# Reshaping a nanobody against a bacterial barrel protein

The target is a bacterial stress-response A/B barrel domain-containing protein.

Target sequence: MIKHIVLFKLADEAEGNSKTTNAAIIRQRLESLKELIPEIRKMEVLINHADAPAGNYDIMLDSEFCNLEDLEVYISHPEHQKVAAFIGKVRSERAAIDYEF

Starting nanobody, numbered sequentially along the chain: EVQLVESGGGVVQPGGSLRLSCAASGFTNKTGPMYWYRQAAGIERELIAYITYSGKGRYVDSVKGRFTISRDNSENTMYLQMNSLRAEDTGLYYCARLEKNRDSDDDDDNYEAHWGQGTLVTVSS

Modelled complex:
């Protein structure tokens, strides 16, 4: 199994929305992909606690795939590409780790 | 220079068969998956099948059981065997690969899709 964890830091305002609104949009769009992309075994988006340090990342994607090949199918999926394009317009930083478990 | 070249399209009657080819060259990562998309008139491109480097193929329901995807890794070429063709299979068939943009960070929104020019498949009586 492969764990795909991605952290995003969001711009304070982007695409006409606040950081909080954009985080909610990202969460909804990413979690909806589970219904469209059979390779996704787990998809969960978590939001930094409102009282946590402001320097923390704003959201985390916690996802699971059978293997790296299935992860690449998810990455290349047309529906994922639409979501990734939006995230690219509203995020300021990204970090990721992929590991086998 | 990255290139994807499709071939094998043509005109065929319903129930007929075609075999499409996609030759890939110039990619830095030769072990990535390869994809078949099709575009019917007035519709956006849709993914129809893909194949991993290890040879695992997956299909959308509308082509499952009729189409077979394969690849020859030594020739960096992917194939799509299309059997029992129907009128709704008519369209422009593209192969694709994604490659990370080397000059940007390592996020998912910086993947670049590379497309061929497409090969036309027409199923008509």
């Amino acid at each position: 199994m492969i764990k795909h964890i991605v952290l995003f830091k969001l711009a304070d305002e982007a695409e006409g929305n606040s950081k909080t609104t954009n985080a909610a949009i990202i969460r909804q769009r990413l979690e909806s992909l589970k219904e469209l992309i059979p390779e996704i075994r787990k998809m969960e988006v978590l939001i930094n606690h409102a009282d946590a340090p402001a320097g923390n990342y704003d959201i985390m994607l916690d996802s699971e795939f059978c293997n790296l090949e299935d992860l690449e199918v998810y990455i290349s999926h047309p529906e994922h590409q639409k979501v990734a394009a939006f995230i690219g317009k509203v995020r300021s930083e990204r970090a990721a780790i992929d590991y086998e478990f | 220079e990255v290139q994807l070249v499709e071939s094998g399209g043509g005109v065929v009657q319903p129930g007929g068969s075609l075999r499409l080819s996609c030759a890939a060259s110039g990619f830095t990562n030769k072990t990535g998956p390869m994809y078949w998309y099709r575009q019917a008139a007035g519709i956006e491109r849709e993914l129809i099948a893909y194949i991993t480097y290890s040879g695992k193929g997956r299909y959308v329901d509308s082509v499952k059981g009729r189409f077979t995807i394969s690849r020859d890794n030594s020739e960096n070429t992917m194939y799509l065997q299309m059997n029992s063709l129907r009128a709704e299979d008519t369209g422009l068939y593209y192969c694709a690969r994604l490659e990370k943009n080397r000059d940007s960070d390592d996020d998912d929104d910086n993947y670049e899709a590379h497309w061929g020019q497409g090969t036309l498949v027409t199923v008509s009586s």

Nothing here is measured in a lab: the structures are computed, and each effect is judged from the predicted interface.

## The CDR loops and the target's acidic patch

Trial 1. Is the binder variant Tyr50→Ser + Asp105→Thr + Asp106→Trp estimated to strengthen, weaken or preserve binding?

Result: It weakens binding, by this estimate. In CDR2, Tyr50 hydrogen-bonds to target Glu39 and rests against target Val73, and serine is probably too short to do both. The replaced CDR3 aspartates have little or no contact. The variant has no reliable pose, so the starting design remains the parent, the best design so far and the base for the next trial.

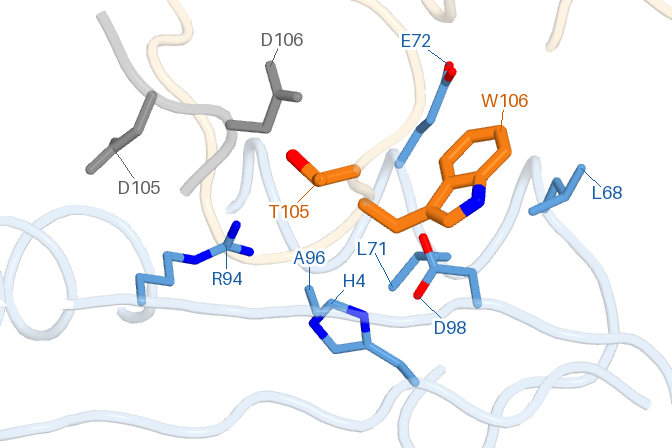
Asp106→Trp and Asp105→Thr are shown with target His4, Glu72 and Arg94, with old side chains gray, new ones orange and target residues blue. The close-ups each come from a single predicted structure, whose polar contacts are dashed; a bond that most other predictions lack is treated as absent in the text.

Trial 2. What does Tyr50→Ser + Asp106→Ile + Tyr111→Phe do to binding?

Result: It weakens predicted binding. Position 50 again loses its ring, while Tyr111, which lies against target Ile75, loses its hydroxyl. The recurring serine is a suspect, but it is not tested alone and the new contacts are uncertain.

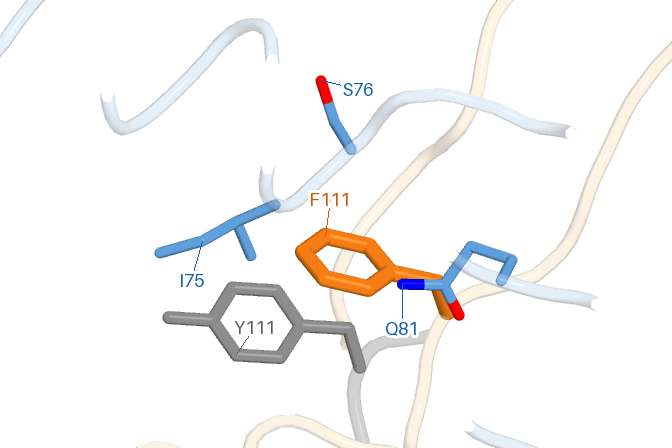
Tyr111→Phe is shown with target Ile75, Ser76 and Gln81.

Trial 3. Can Pro33→Glu + Tyr35→Phe + Thr52→Asn be regarded as beneficial?

Result: No, it is predicted to be detrimental. Phe35 cannot keep the tyrosine's hydrogen bond to target Ser76, and Asn52 may disturb the threonine's bond to target Glu69. Pro33 sits against target Glu72, where a glutamate could be repelled, though no dependable pose confirms this.

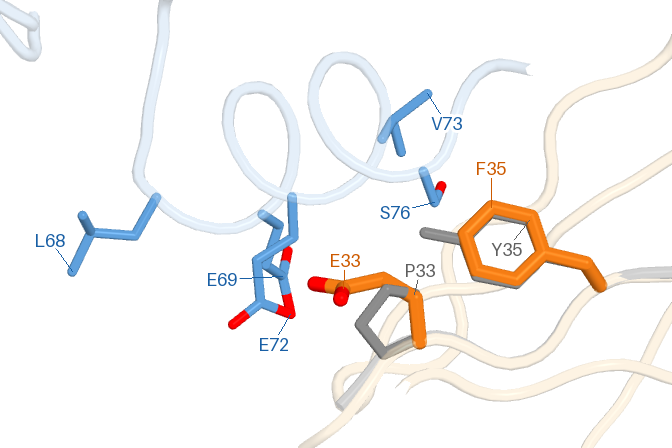
Tyr35→Phe and Pro33→Glu appear with target Glu69, Glu72 and Ser76.

Trial 4. Is Gly32→Asn + Thr52→Tyr + Tyr53→Phe expected to enhance or reduce affinity?

Result: It is expected to reduce it. Gly32 and Tyr53 only graze the target, whereas Thr52 nestles against target Glu69 and hydrogen-bonds to it. A bulky tyrosine may not reproduce that fit, but the variant's placement is unresolved.

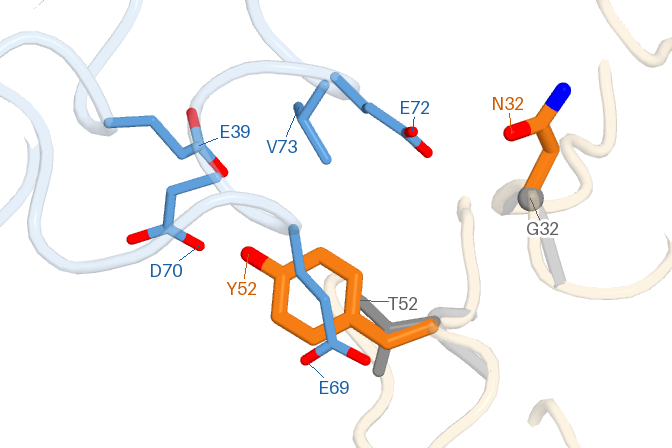
Thr52→Tyr and Gly32→Asn appear with target Glu69, Asp70 and Glu72.

Trial 5. Is Ser54→Tyr + Asp109→Leu + Tyr111→Gln a gain or a loss for binding?

Result: A predicted loss. In the parent, Ser54 hydrogen-bonds to target Glu69, Asp109 forms a salt bridge with target Arg91, and Tyr111 leans on target Ile75. With all of these altered and no trustworthy pose, the blame cannot be assigned.

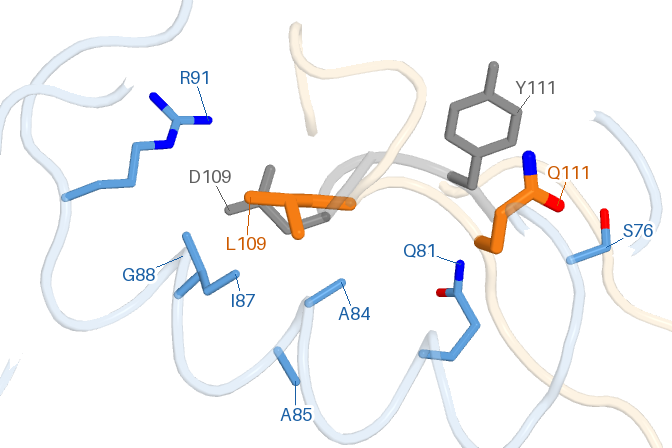
Asp109→Leu and Tyr111→Gln are shown with target Gln81, Ala84 and Arg91.

Trial 6. How would Tyr35→Thr + Ser54→Asn + Asp109→Gln change the interaction?

Result: It would weaken it, as modelled. Thr35 may fall short of target Ser76, Asn54 may disturb the bonding to target Glu69, and neutral Gln109 cannot form a salt bridge with target Arg91. These are inferences from the parent, since the variant does not settle into a clear pose.

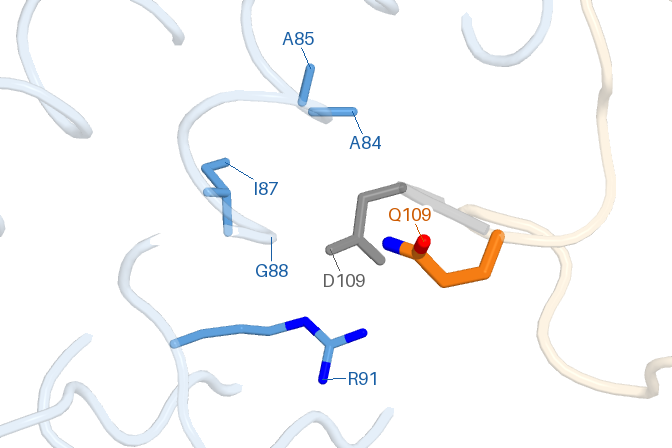
Asp109→Gln is shown with target Ala84, Ala85 and Arg91.

Trial 7. Does Gly32→Lys + Tyr35→Leu + Thr52→Lys strengthen, weaken or preserve binding?

Result: It preserves binding, by this estimate. The lysines suit the acidic surface: Lys32 pairs with target Glu72, and Lys52 with target Glu39 and Asp70. However, Leu35 only brushes target Ser76, and binder Ser54 and Lys56 lose their links to target Glu69 and Asp70. Gains and losses seem to cancel, and the parent stays.

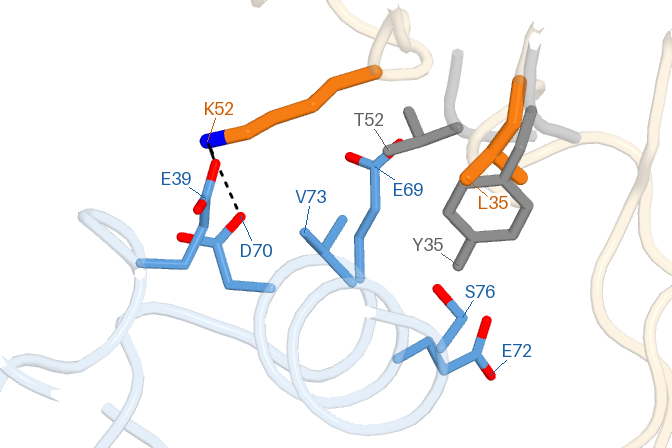
Thr52→Lys and Tyr35→Leu appear with target Glu39, Asp70 and Ser76.

Trial 8. What does Asn29→Asp + Arg58→His + Asp107→Tyr do to binding?

Result: Nothing notable; predicted binding holds steady. Replacing Arg58 removes a salt bridge to target Glu39 but also a positive charge near target Arg41, perhaps an even trade. The pose shifts, leaving His58 just touching target His77 and the other new residues without steady contacts. None is carried forward.

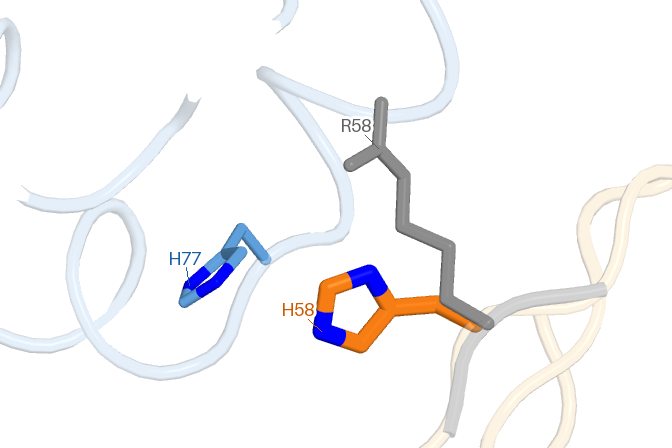
Arg58→His is shown with target His77.

Trial 9. Can Tyr50→Leu + Leu98→His + Asp107→Tyr be regarded as beneficial?

Result: No, it is predicted to be inconsequential. Leu50 loses the bond to target Glu39 but still meets target Val73, suggesting that hydrophobic bulk matters more here than the hydroxyl. His98 keeps contact with target Ser76 but not Gln81, and position 107 stays peripheral. The parent is unchanged.

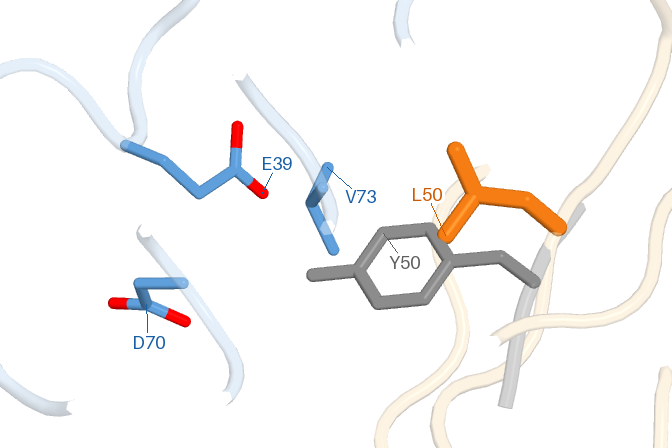
Tyr50→Leu is shown with target Glu39, Asp70 and Val73.

## CDR2 and the acidic stretch of CDR3

Trial 10. Is Ser54→Asp + Arg58→Asn + Asp108→Glu expected to enhance or reduce affinity?

Result: It is expected to reduce it. Asp54 puts a negative charge where serine bonds to target Glu69, and Asn58 gives up the charge pairing with target Glu39. Glu108 lengthens a side chain already fitted among target His4, His80 and Arg94. No reliable pose distinguishes these possible causes.

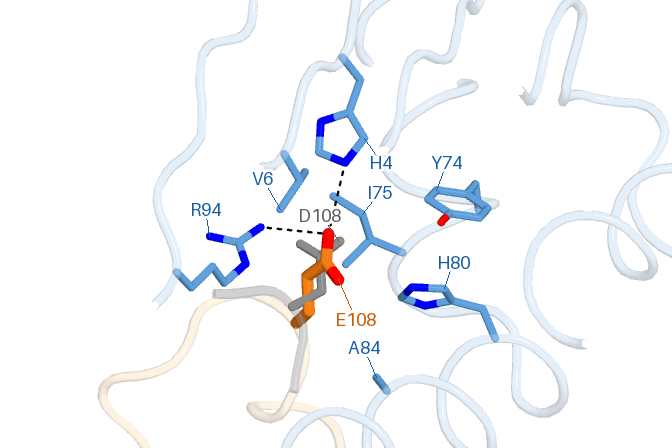
Asp108→Glu appears with target His4, His80 and Arg94.

Trial 11. Is Pro33→Val + Tyr50→Glu + Tyr111→Phe a gain or a loss?

Result: Seemingly a loss in computed binding. Glu50 would set an acid beside target Glu39 and offer little hydrophobic surface to target Val73. Packing against target Glu72 and Ile75 may also change through the other mutations, but the geometry is uncertain.

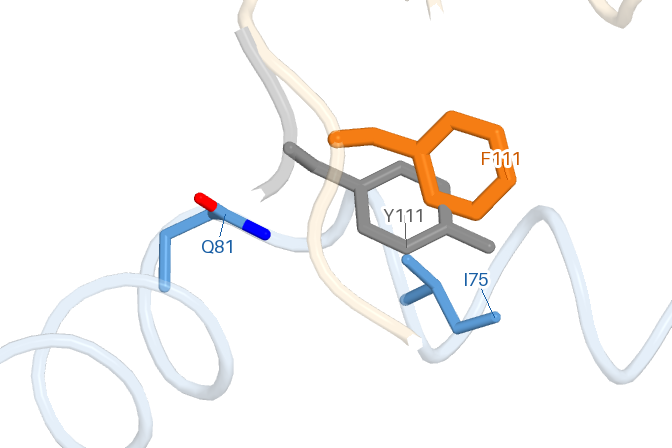
Tyr111→Phe appears with target Ile75 and Gln81.

Trial 12. How would Pro33→Glu + Arg58→Leu + Asp108→His change the interaction?

Result: It is predicted to weaken it. The binder loses the charges that pair with target Glu39 and Arg94, and gains an acid near target Glu72. Poorer charge matching is plausible, although the complex cannot be placed with confidence.

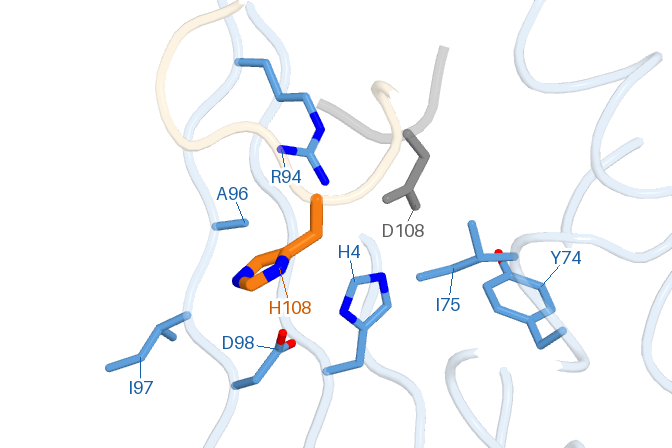
Asp108→His is shown with target His4, Ile75 and Arg94.

Trial 13. Does Lys56→His + Asp107→Gln + Asp109→Leu strengthen, weaken or preserve binding?

Result: It preserves binding, by this estimate. Salt bridges to target Asp70 and Arg91 disappear, and Gln107 makes only glancing contact. In apparent compensation, Leu109 settles onto target Ala84 and Ala85, and binder Asn29 gains a hydrogen bond to target Glu72. The starting design is still the parent.

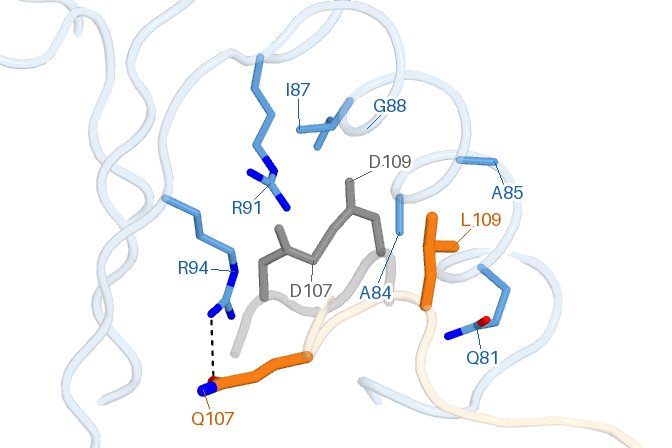
Asp109→Leu and Asp107→Gln appear with target Ala84, Ala85, Arg91 and Arg94.

Trial 14. What does Tyr35→Lys + Arg58→Lys + Asp109→Val do to binding?

Result: It weakens predicted binding. A flexible, charged chain replaces the ring against target Ser76, and Val109 cannot pair with target Arg91. Lys58 keeps the charge that suits target Glu39 but changes its shape. Without a credible pose, the cause stays open.

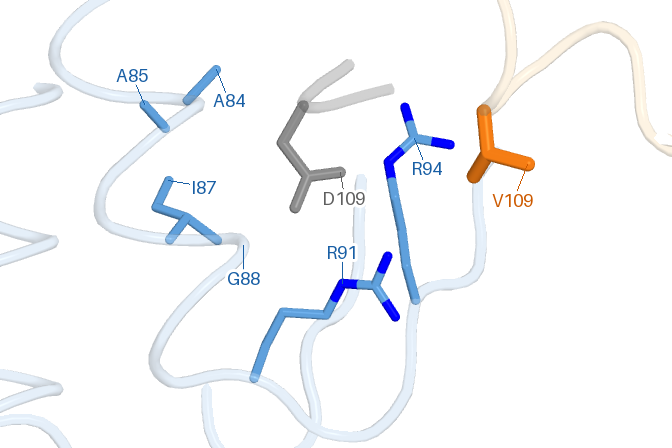
Asp109→Val is shown with target Ala84, Ala85 and Arg91.

## CDR3 along the target's helices

Trial 15. Can Arg58→His + Leu98→Val + Asp109→Asn be regarded as beneficial?

Result: Yes, it is predicted to be highly beneficial, and it becomes the parent. The pose shifts. His58 rests on target Pro38 and replaces the salt bridge to target Glu39 with a hydrogen bond. The smaller Val98 trades target Gln81 for Pro78, while Asn109 leaves target Arg91 for Ala84 and Ala85, whose methyl groups may prefer an uncharged neighbour.

Elsewhere, binder Tyr37 gains a hydrogen bond to target Glu79, and binder Tyr35 loses its bond to target Ser76. His58 brings no net gain with different partners in trial 8, so the credit here belongs to the combination.

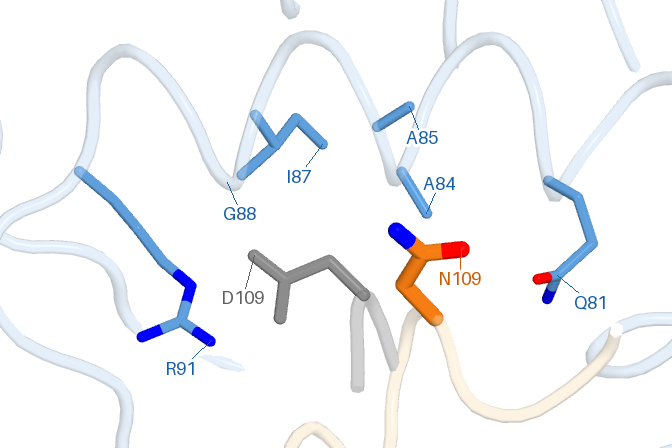
Asp109→Asn appears with target Gln81, Ala84, Ala85 and Arg91.

Trial 16. Is Asn29→Asp + Asp107→Pro + Asp108→Glu expected to enhance or reduce affinity?

Result: It is expected to enhance it, and all three mutations carry forward. The longer Glu108 keeps the salt bridge to target Arg94 and adds a hydrogen bond to target His80. Pro107 exchanges its predecessor's salt bridge to that arginine for packing, and may stiffen the loop. Binder Asn110 gains a backbone hydrogen bond to target Gln81, while position 29 has no steady contact. Glu108 also appears in the losing trial 10, so its value may depend on the pose and accompanying mutations.

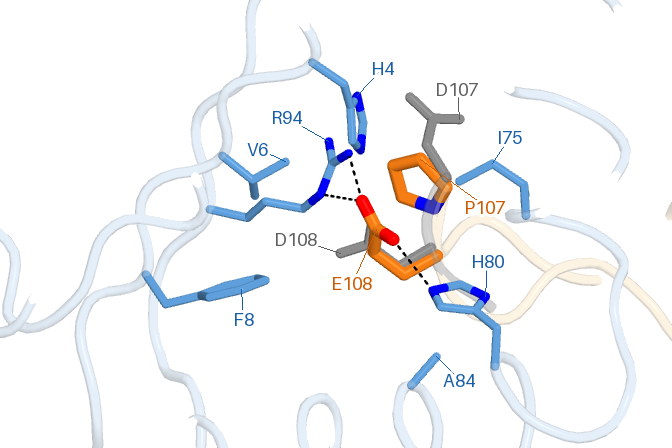
Asp108→Glu and Asp107→Pro are shown with target His4, His80 and Arg94.

Trial 17. Is Val98→Leu + Glu108→Asp + Asn109→Asp a gain or a loss?

Result: A large predicted loss, so the parent stays. All three positions return to their starting residues. Asp108 still pairs with target Arg94 but loses the bond to target His80, Leu98 trades target Ser76 for Gln81, and Asp109 lays a charge against the target's alanines. Binder Asn110 and Leu47 also lose links to target Gln81 and Leu36, respectively. Conservative swaps can apparently be costly together.

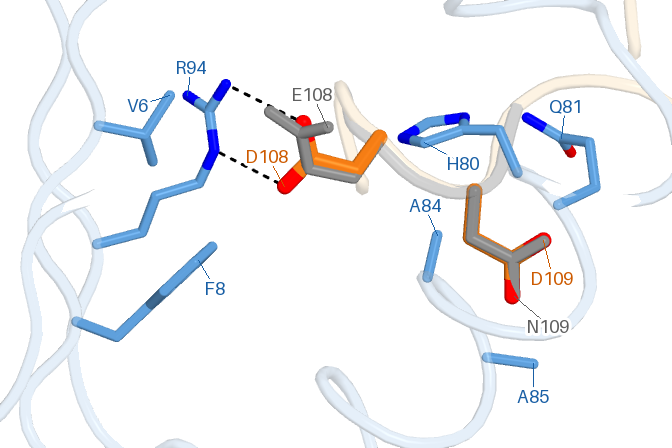
Glu108→Asp and Asn109→Asp appear with target His80, Ala84, Ala85 and Arg94.

Trial 18. How would Thr52→Leu + Ser54→Asp + Asn109→Tyr change the interaction?

Result: It would strengthen it, as modelled, and this variant becomes the parent. Tyr109 covers target Gln81 as well as Ala84 and Ala85. Where Thr52 only skims target Glu39, Leu52 makes hydrophobic contact with target Val73, which binder Pro33 releases. Better packing probably explains the gain. Position 54 has no steady contact in this pose, which may be why an acid is tolerated.

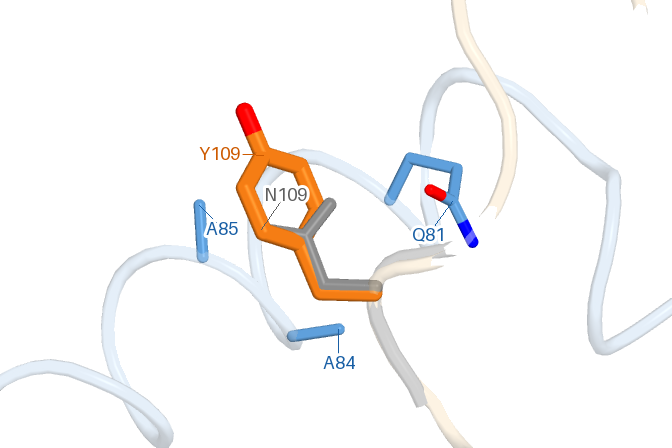
Asn109→Tyr is shown with target Gln81, Ala84 and Ala85.

Trial 19. Does His58→Trp + Val98→Arg + Tyr111→His strengthen, weaken or preserve binding?

Result: It weakens binding greatly, by this estimate, and is not kept. Trp58 lies against target Leu36 and Pro38 but loses the hydrogen bond to target Glu39. His111 gives up the tyrosine's bond to target Glu72 and its packing there and on target Ile75. Arg98 leaves target Pro78 to bond with target Glu72 and Ser76, and binder Leu47 loses touch with target Leu36 and His77. The arginine's new salt bridge seemingly cannot repay the lost fit.

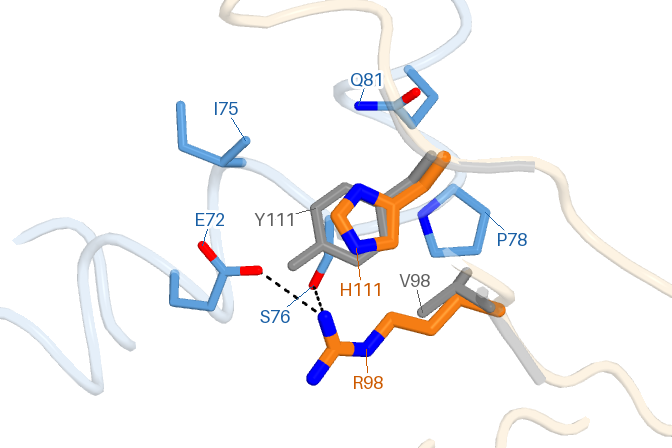
Tyr111→His and Val98→Arg appear with target Glu72, Ile75, Ser76 and Pro78.

## The whole interface

The best design comes from trial 18 and is predicted to bind far better than the start. It carries Asn29→Asp + Thr52→Leu + Ser54→Asp + Arg58→His + Leu98→Val + Asp107→Pro + Asp108→Glu + Asp109→Tyr.

Final sequence: EVQLVESGGGVVQPGGSLRLSCAASGFTDKTGPMYWYRQAAGIERELIAYILYDGKGHYVDSVKGRFTISRDNSENTMYLQMNSLRAEDTGLYYCARVEKNRDSDDPEYNYEAHWGQGTLVTVSS

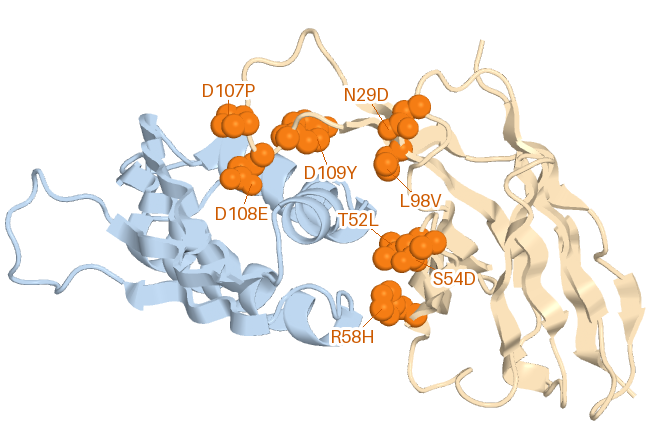
The final complex has the target in pale blue and the binder in pale orange, with side chains that differ from the start as orange spheres.

The predictions favor a CDR3 that combines well-placed acids with close packing, although no mutation is tested alone. Binder position 108 does best with an acid long enough to reach both target Arg94 and His80, supported by binder Pro107 on the same arginine and binder Asp106 pairing with target Arg91. Tyrosines suit binder position 109, over target Gln81, Ala84 and Ala85, and position 111, across target Glu72, Ile75, Ser76 and Gln81. A compact hydrophobic residue at binder position 98 fits target Pro78.

In CDR2, the predictions favor hydrogen-bonding rings at positions 50 and 58 against target Pro38 and Glu39, and leucine at 52 on target Val73. Binder Tyr35, Tyr37 and Leu47 complete the surface around target His77 to Glu79.

They argue against combinations that put serine or glutamate at binder position 50, replace Pro33, or remove the tyrosine at 111. They also disfavor restoring leucine at 98 together with aspartates at 108 and 109, and give no reward for salt bridges added at the expense of existing packing and hydrogen bonds.